A three-helix minibinder against a halobacterial pyrophosphatase

A glutamine sat in the middle of the binding site on this pyrophosphatase from Halobacteria, a polar side chain on a helix otherwise well supplied with exposed leucines. Acidic residues marked one end of that helix and a tyrosine the other. The structures, like every effect on binding described here, came from computation and not from experiment.

Target sequence: MVAVSSEETGRRHYLYIGQSWGRKAEENVEEWGLQDVETLLLAMQEEQGELAQAFLEAAYEGGDPERVAEELADLGALCFQLRWSLNDCHGQPGGDHRVE

Starting binder, 80 residues: SEREHIIEVLRIERDVGAEAKRILARPGGTGADLRRAARELFTDELRALAEADGGRGSPLLRAPKAIADALLAVLDEVEQ

In silico complex, binder last:
Amino acid sequence: MVAVSSEETGRRHYLYIGQSWGRKAEENVEEWGLQDVETLLLAMQEEQGELAQAFLEAAYEGGDPERVAEELADLGALCFQLRWSLNDCHGQPGGDHRVE
Amino acid sequence: SEREHIIEVLRIERDVGAEAKRILARPGGTGADLRRAARELFTDELRALAEADGGRGSPLLRAPKAIADALLAVLDEVEQ
């Protein structure tokens, strides 16, 4: 049985975070278009590296912990964009999302 | 130490990310060229992580390895 106030509040917090990353993804696509899968995979790897750097800085070098949250949101938005790009390409039989 | 190993793995991810940035910045990158570059990068990442592990079978490498393998699998699916 789920504790009503504490667990429900925590669950709503993470749903809010996920919604904010999805909104960022929509804004990115509106501004720059839906990028192809290869571009998004490389962008996600770039952002994972920036997240790792932000964490190392925050944990061991006096960096700002807010940078970790910012890089995580950038990566989360890219995950939505990749999922979108893969679904957009699902109608390309024999291929993908597209690309060759 | 375990802390030093965590730092080493994160530095690898940082360096891989910097290389991904350089690949994206190249003029004239196309889907096929980007796919080839991405495949090489993720394969190199797996190699670097394996070298950092030193044969220990560290649980710290399970997630980064699984992610790199998944990215390679997506590239294979896209190519077909």
């Amino acid at each position: 049985m789920v504790a009503v106030s504490s667990e429900e509040t925590g669950r709503r917090h993470y749903l809010y975070i996920g919604q904010s990353w999805g909104r960022k993804a929509e804004e990115n696509v509106e501004e720059w278009g839906l990028q192809d899968v290869e571009t998004l995979l490389l962008a996600m790897q770039e952002e994972q590296g920036e997240l790792a750097q932000a964490f190392l800085e925050a944990a061991y070098e006096g960096g700002d912990p807010e940078r970790v949250a910012e890089e995580l949101a950038d990566l989360g938005a890219l995950c939505f964009q990749l999922r979108w790009s893969l679904n957009d390409c699902h109608g390309q039989p024999g291929g993908d999302h597209r690309v060759e | 130490s375990e802390r030093e190993h965590i730092i080493e793995v994160l530095r690898i991810e940082r360096d891989v990310g910097a290389e991904a940035k350089r690949i994206l910045a190249r003029p004239g990158g196309t889907g096929a060229d980007l796919r080839r570059a991405a495949r090489e990068l993720f394969t190199d990442e797996l190699r670097a992580l394996a070298e950092a592990d030193g044969g220990r079978g560290s649980p710290l490498l399970r997630a980064p390895k699984a992610i790199a393998d998944a990215l390679l699998a997506v590239l294979d699916e896209v190519e077909q």

In the starting model, binder helix 1 ran along the site, with R3, I7 and L10 against the target patch of A52, F55, L56 and Y60, and with A20, I23 and L24 around target L42. The central glutamine, target Q45, was hydrogen-bonded to binder E13 and E45. Helix 2 also covered target L41 and L42 and made a salt bridge from R35 to target E38, while helix 3 met target V37 and L41. Each mutant was compared with the baseline, meaning the best design up to that point.

1. K21->R + L34->A + F42->L was predicted to be strongly deleterious. In the baseline, binder K21 on helix 1 lay against target E46, while on helix 2, L34 covered target E38 and L42, and F42 covered target L41 and Q45. The mutant could not be placed reliably, so its contacts were unknown. Shrinking two hydrophobic side chains together may have undermined helix 2, but no single mutation could be blamed. The starting design remained the baseline.

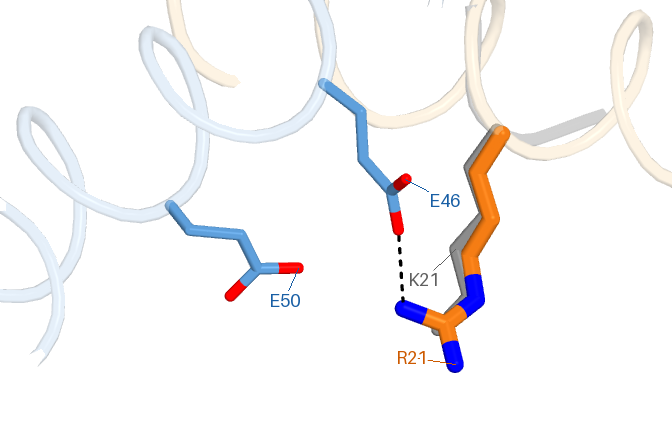
Binder K21->R near target E46 and E50, with the old side chain gray, the new one orange and the target residues blue. Each close-up shows one of several predicted models, with close polar atoms joined by dashes; the text goes by what most predictions agree on, which may be fewer bonds.

2. For I7->V + A38->L + V74->I, the prediction was a large deleterious effect, and the set was dropped. Binder I7 on helix 1 had rested on target L56 and Y60, A38 on helix 2 had met target L42, and V74 on helix 3 had only grazed target V37, L41 and L86. No trustworthy complex emerged. One possibility is that leucine needed more room than the alanine had occupied beside target L42.

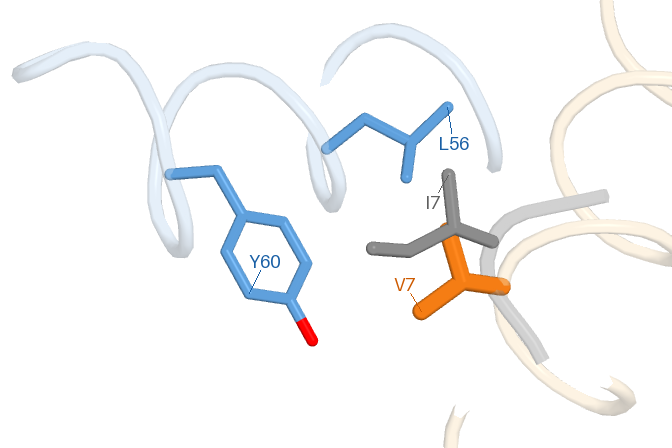
Binder I7->V with target L56 and Y60.

3. The mutant I7->M + R14->P + R35->V came out as strongly deleterious in the prediction and was not kept. The original side chains had contacted target L56 and Y60, Q53, and E38, respectively, and the mutant had no dependable binding mode. Proline lacks the backbone NH that a helix needs and may have distorted helix 1, while valine could not have replaced the salt bridge from binder R35 to target E38.

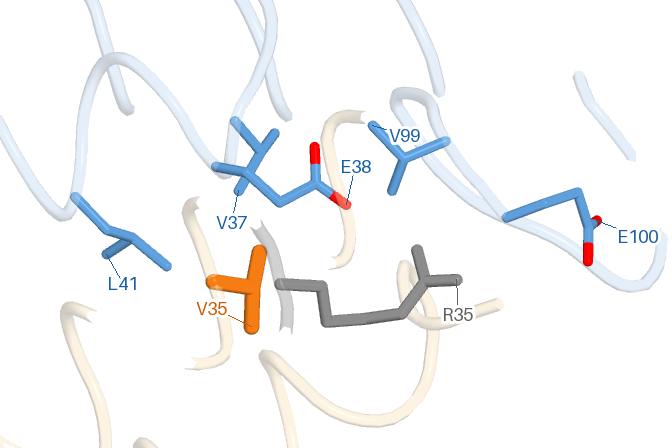
Binder R35->V, laid onto the earlier design's pose, near target V37, E38 and L41.

4. R11->F + A20->Q + V78->R was computed to be severely deleterious, leaving the baseline unchanged. Binder R11 had only brushed target L56, but A20, further along helix 1, had been tucked against target L42, Q45 and E46, and V78 on helix 3 had touched target V37. With the mutant's placement uncertain, the cause could only be inferred: glutamine may have been too large for the alanine's niche, or arginine a poor partner for a hydrophobic valine.

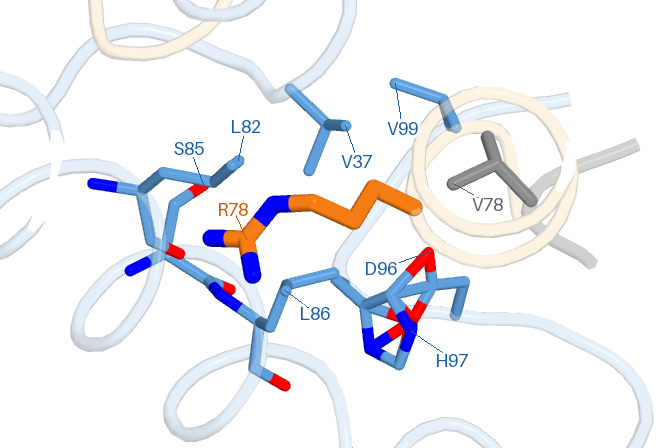
Binder V78->R, superimposed on the earlier design's pose, with target V37, L82 and L86 among its neighbours.

5. G31->R + L71->F + V78->I was predicted to be strongly beneficial. On helix 2, binder G31 had hardly reached target E38, whereas R31 lay against target D36 and E38 and formed salt bridges with them. On helix 3, F71 kept the leucine's contact with target L41 and extended to M44, and I78 added target E38 to its contact with V37. Charge pairing at the acidic end and fuller hydrophobic coverage could both have helped, though their shares were not separable. All three mutations entered the baseline.

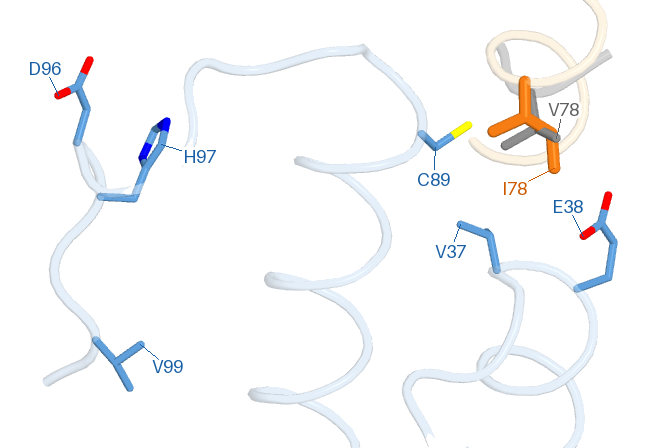
Binder V78->I with nearby target residues including V37, E38 and C89.

6. On its own, V74->I had a beneficial predicted effect and was carried forward. This helix 3 position now rested on target L41, with either valine or isoleucine. Elsewhere, binder R31 lost its packing against target E38 but kept the salt bridge. The contacts did not explain the gain, although the extra carbon may have fitted more snugly against the leucine. The result also suggested that the trouble in mutant 2 lay with I7->V or A38->L.

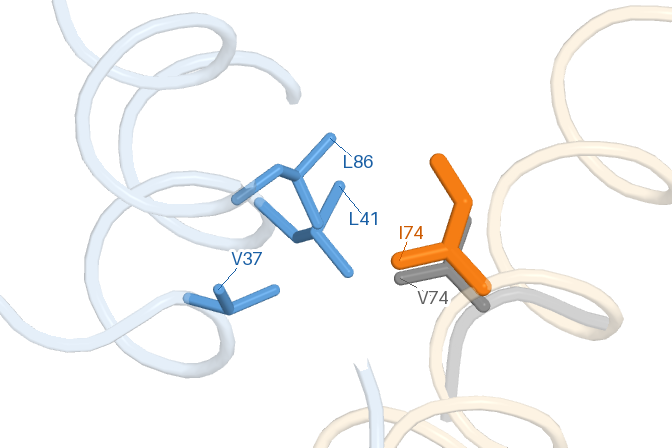
Binder V74->I with target V37, L41 and L86.

7. The combination R3->E + F42->L + E77->L was predicted to be neutral and was not adopted. Binder position 3 touched target Y60 with either charge, and position 77 on helix 3 had no stable partner before or after. Leucine at binder position 42 retained target Q45 but lost L41. Binder E13 and V16 also let go of target Q45, while F71 gained it and R31 settled back against target E38. These shifts may have offset one another.

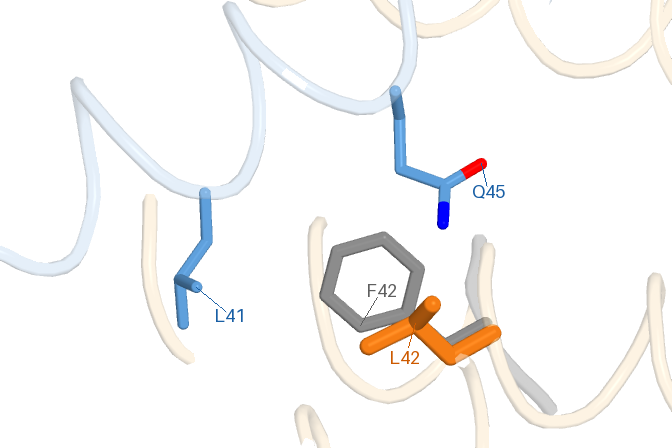
Binder F42->L beside target L41 and Q45.

8. E13->Q + L61->V + I78->V gave a neutral prediction, so the baseline stood. Binder Q13 lost the glutamate's hydrogen bond to target Q45 and only skimmed the surface, and position 61 on helix 3 made no lasting contact either way. Binder V78 kept target V37 but gave up E38 and P93. That hydrogen bond therefore looked dispensable, and I78 seemed unlikely to have been the main source of the gain in mutant 5.

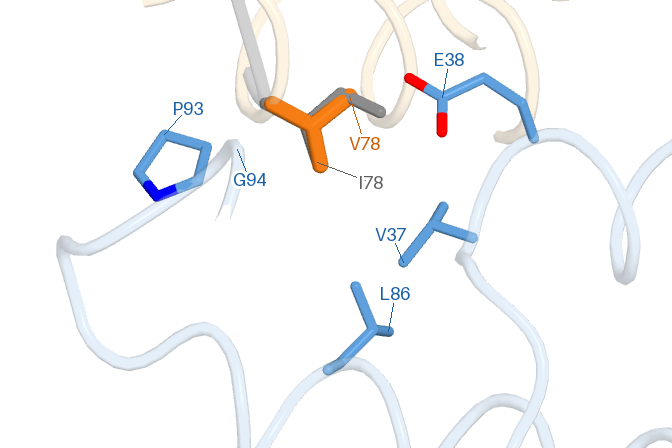
Binder I78->V near target V37, E38, L86 and P93.

9. With A20->S + I23->V + L41->M, the predicted effect was strongly deleterious, and none was retained. On helix 1, binder S20 kept the alanine's neighbours and added a hydrogen bond to the backbone of target L42, a residue that V23 still touched. On helix 2, M41 engaged target L42 and Q45 more fully than leucine had, and binder I74 gained target L86. These added contacts did not account for the loss. Burying a hydroxyl, or thinning the cover over target L42, may have cost more than they returned.

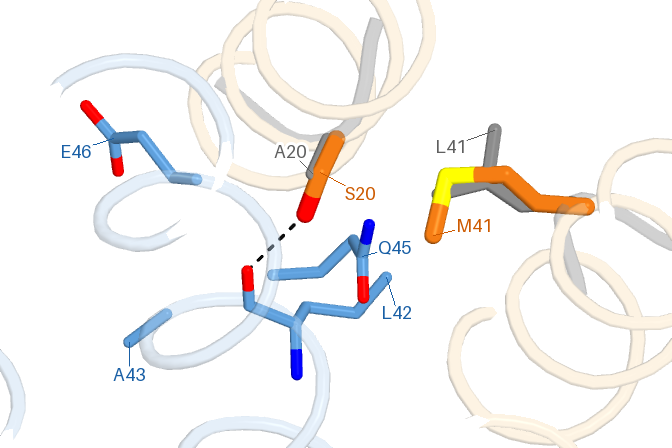
Binder A20->S + L41->M with target L42, A43, Q45 and E46.

10. The single mutation I6->T was neutral by prediction and was not taken forward. Neither side chain at this helix 1 position held a consistent contact with the target, which probably explained the tolerance. Binder R31 regained its packing against target E38, with no evident benefit.

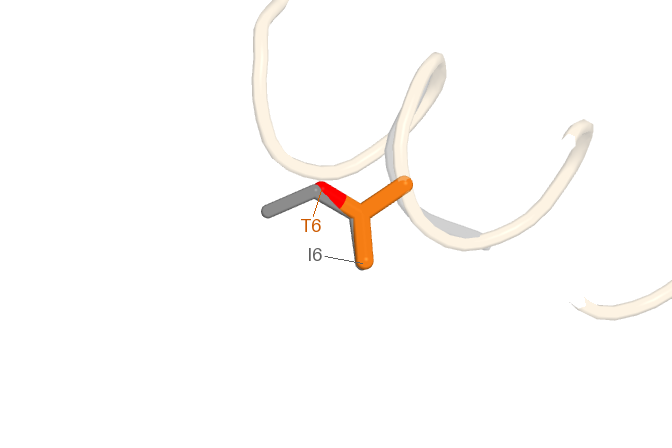
Binder I6->T, with no target residue close enough to be drawn.

11. A38->I + F42->H + E79->Y was predicted to be deleterious by a wide margin and was discarded. Binder I38 spread from target L42 onto E38 and L41, while H42 lost target L41 and scarcely met Q45. Position 79 on helix 3 had no stable contact in either form. Binder L34 gained target E38, but R31 no longer packed against target D36, F71 left target M44, and E45 lost its hydrogen bond to target Q45. Extra bulk at binder position 38 may have displaced the helices, and a polar histidine may have suited the leucine-rich surface poorly.

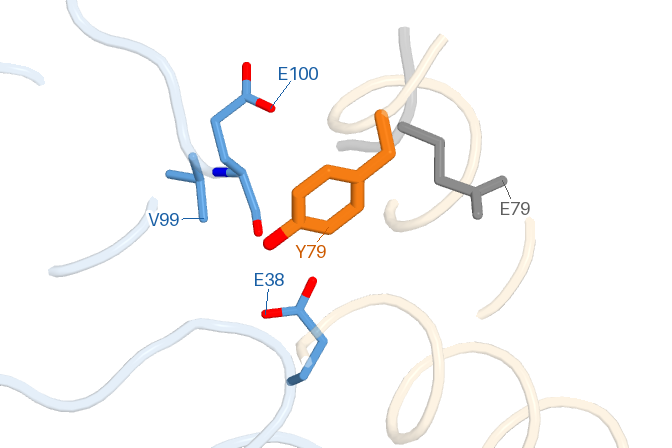
Binder E79->Y with target E38, V99 and E100.

12. The computed effect of I6->T + R11->K + G29->Q was beneficial, and this mutant became the baseline. On helix 1, binder T6 now lightly touched target Y60, and K11 brushed target L56 as arginine had. Loop position 29 still had no regular partner, while R31 recovered its packing on target E38. The contacts offered little explanation. Since I6->T alone had been neutral, with the same recovery at R31, the gain presumably required at least one of the other two mutations.

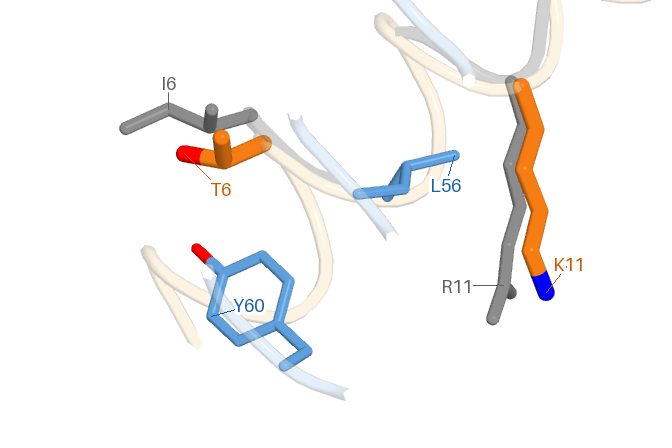
Binder R11->K + I6->T beside target L56 and Y60.

13. R3->E alone was predicted to be neutral, and arginine stayed. Both side chains lay against target Y60 from the start of helix 1. Tolerance of a charge reversal suggested that the tyrosine ring was meeting the aliphatic stem that the two residues share.

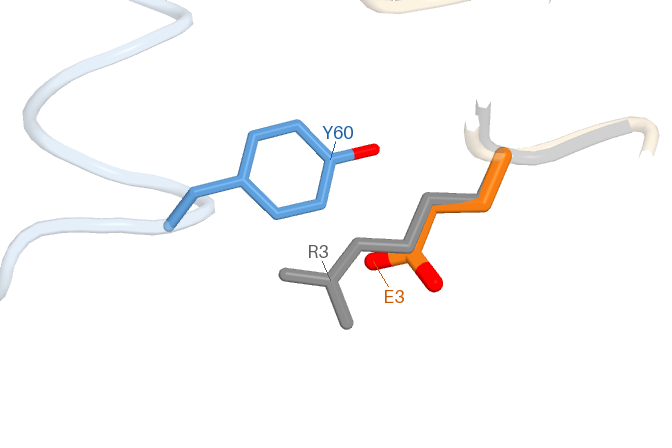
Binder R3->E next to target Y60.

14. For I67->L, the prediction was neutral, with no change of baseline. Either isomer at this helix 3 position made only glancing contact with target Q48, so moving the branch point probably altered little at the interface.

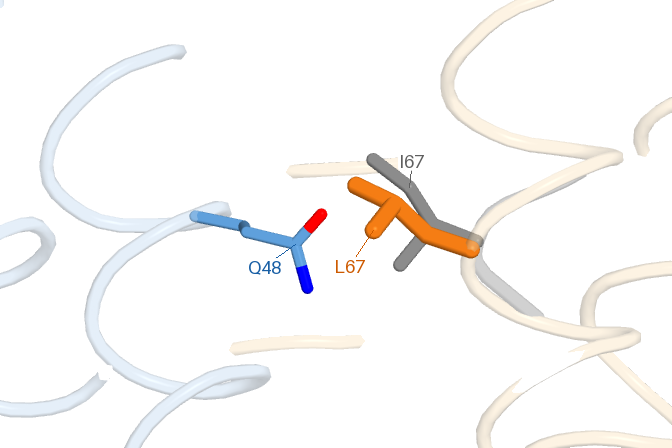
Binder I67->L near target Q48.

15. Together, A38->G + E45->R + I67->L were computed to be neutral and were left out. Binder G38 largely withdrew from target L42, and L67 remained at the fringe of target Q48. On helix 2, R45 kept a hydrogen bond to target Q45, lay along it and also bonded to Q48, while binder E13 lost its bond to target Q45. An amide can both donate and accept hydrogen bonds, which may be why the target glutamine accommodated either charge.

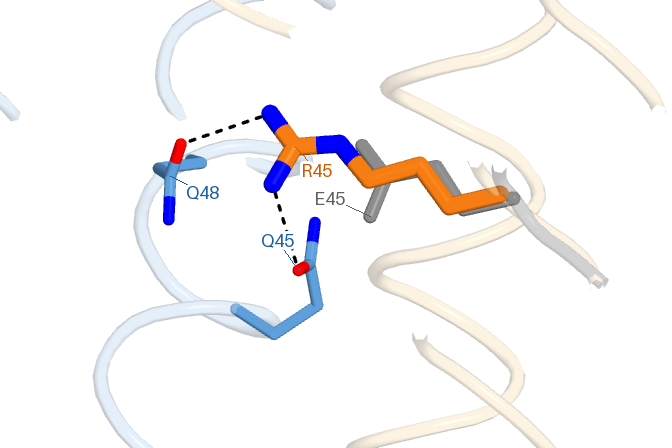
Binder E45->R with target Q45 and Q48.

16. E45->F had a neutral predicted effect, and the glutamate was retained. Binder F45 rested against target Q45 in place of the former hydrogen bond, and the bond from binder E13 disappeared as well. Covering the central glutamine apparently served about as well as hydrogen-bonding to it, perhaps because such bonds gain little over those made with water.

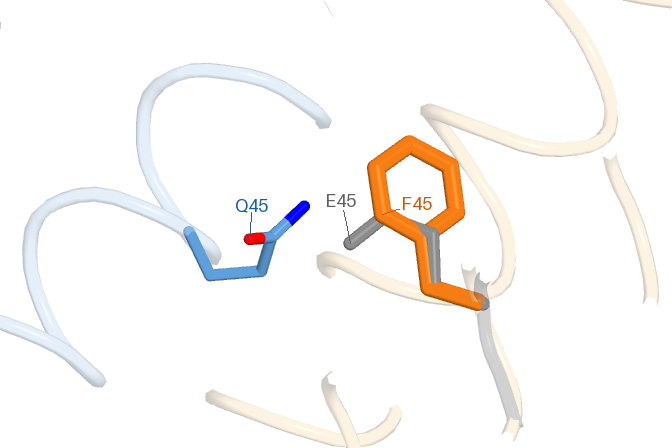
Binder E45->F beside target Q45.

17. E13->Q + F42->L + E45->Q was predicted to be neutral, so the baseline held. Binder Q13 switched from target Q45 to Q48, with packing and hydrogen bonds that included a backbone interaction. The new glutamine at binder position 45 preserved the bond to target Q45. Binder L42 kept that same partner but lost target L41, while binder L41 and F71 closed onto target Q45. The centre of the interface seemed able to rearrange at little net cost.

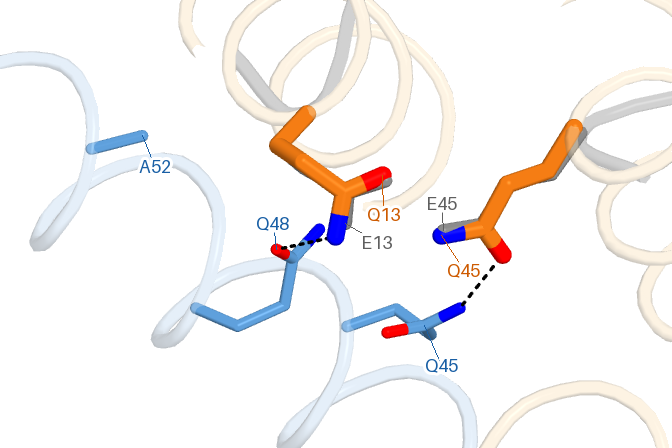
Binder E13->Q + E45->Q with target Q45, Q48 and A52.

The best design overall was mutant 12, which differed from the start by I6->T + R11->K + G29->Q + G31->R + L71->F + V74->I + V78->I. Together these were predicted to be strongly beneficial. Its complex was modelled with confidence and also placed binder E77 against target H90.

Final sequence: SEREHTIEVLKIERDVGAEAKRILARPGQTRADLRRAARELFTDELRALAEADGGRGSPLLRAPKAIADAFLAILDEIEQ

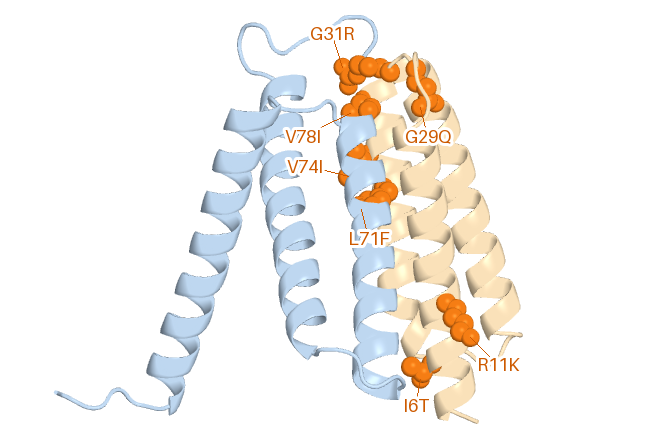
The whole final complex, with the target pale blue, the binder pale orange and the side chains that differ from the start as orange spheres.

The predictions favored a binder that enclosed target L41 and L42 in well-fitted hydrophobic side chains. Binder I23, L24 and L34 covered target L42, and F42, F71, I74 and L75 covered target L41, with isoleucine at position 74 the only gain isolated by a single mutation. Binder I7 and L10 extended this nonpolar face towards target L56. At the acidic end, the favored design paired arginines at positions 31 and 35 with the target's D36 and E38 patch. There was more freedom around target Q45 and Y60: binder position 45 accepted acidic, basic, amide and aromatic residues, 13 accepted glutamine, 3 took either charge, and 42 took leucine in some combinations.

The predictions also favored small residues at binder positions 20 and 38, where the helices approached target L42. Every mutant that enlarged either alanine was predicted to be strongly deleterious, although each carried other mutations. With the same caveat, the changes to avoid were proline within helix 1, loss of the R35 salt bridge, trimming of I23 or L34, and polar or charged residues at binder positions 42 and 78.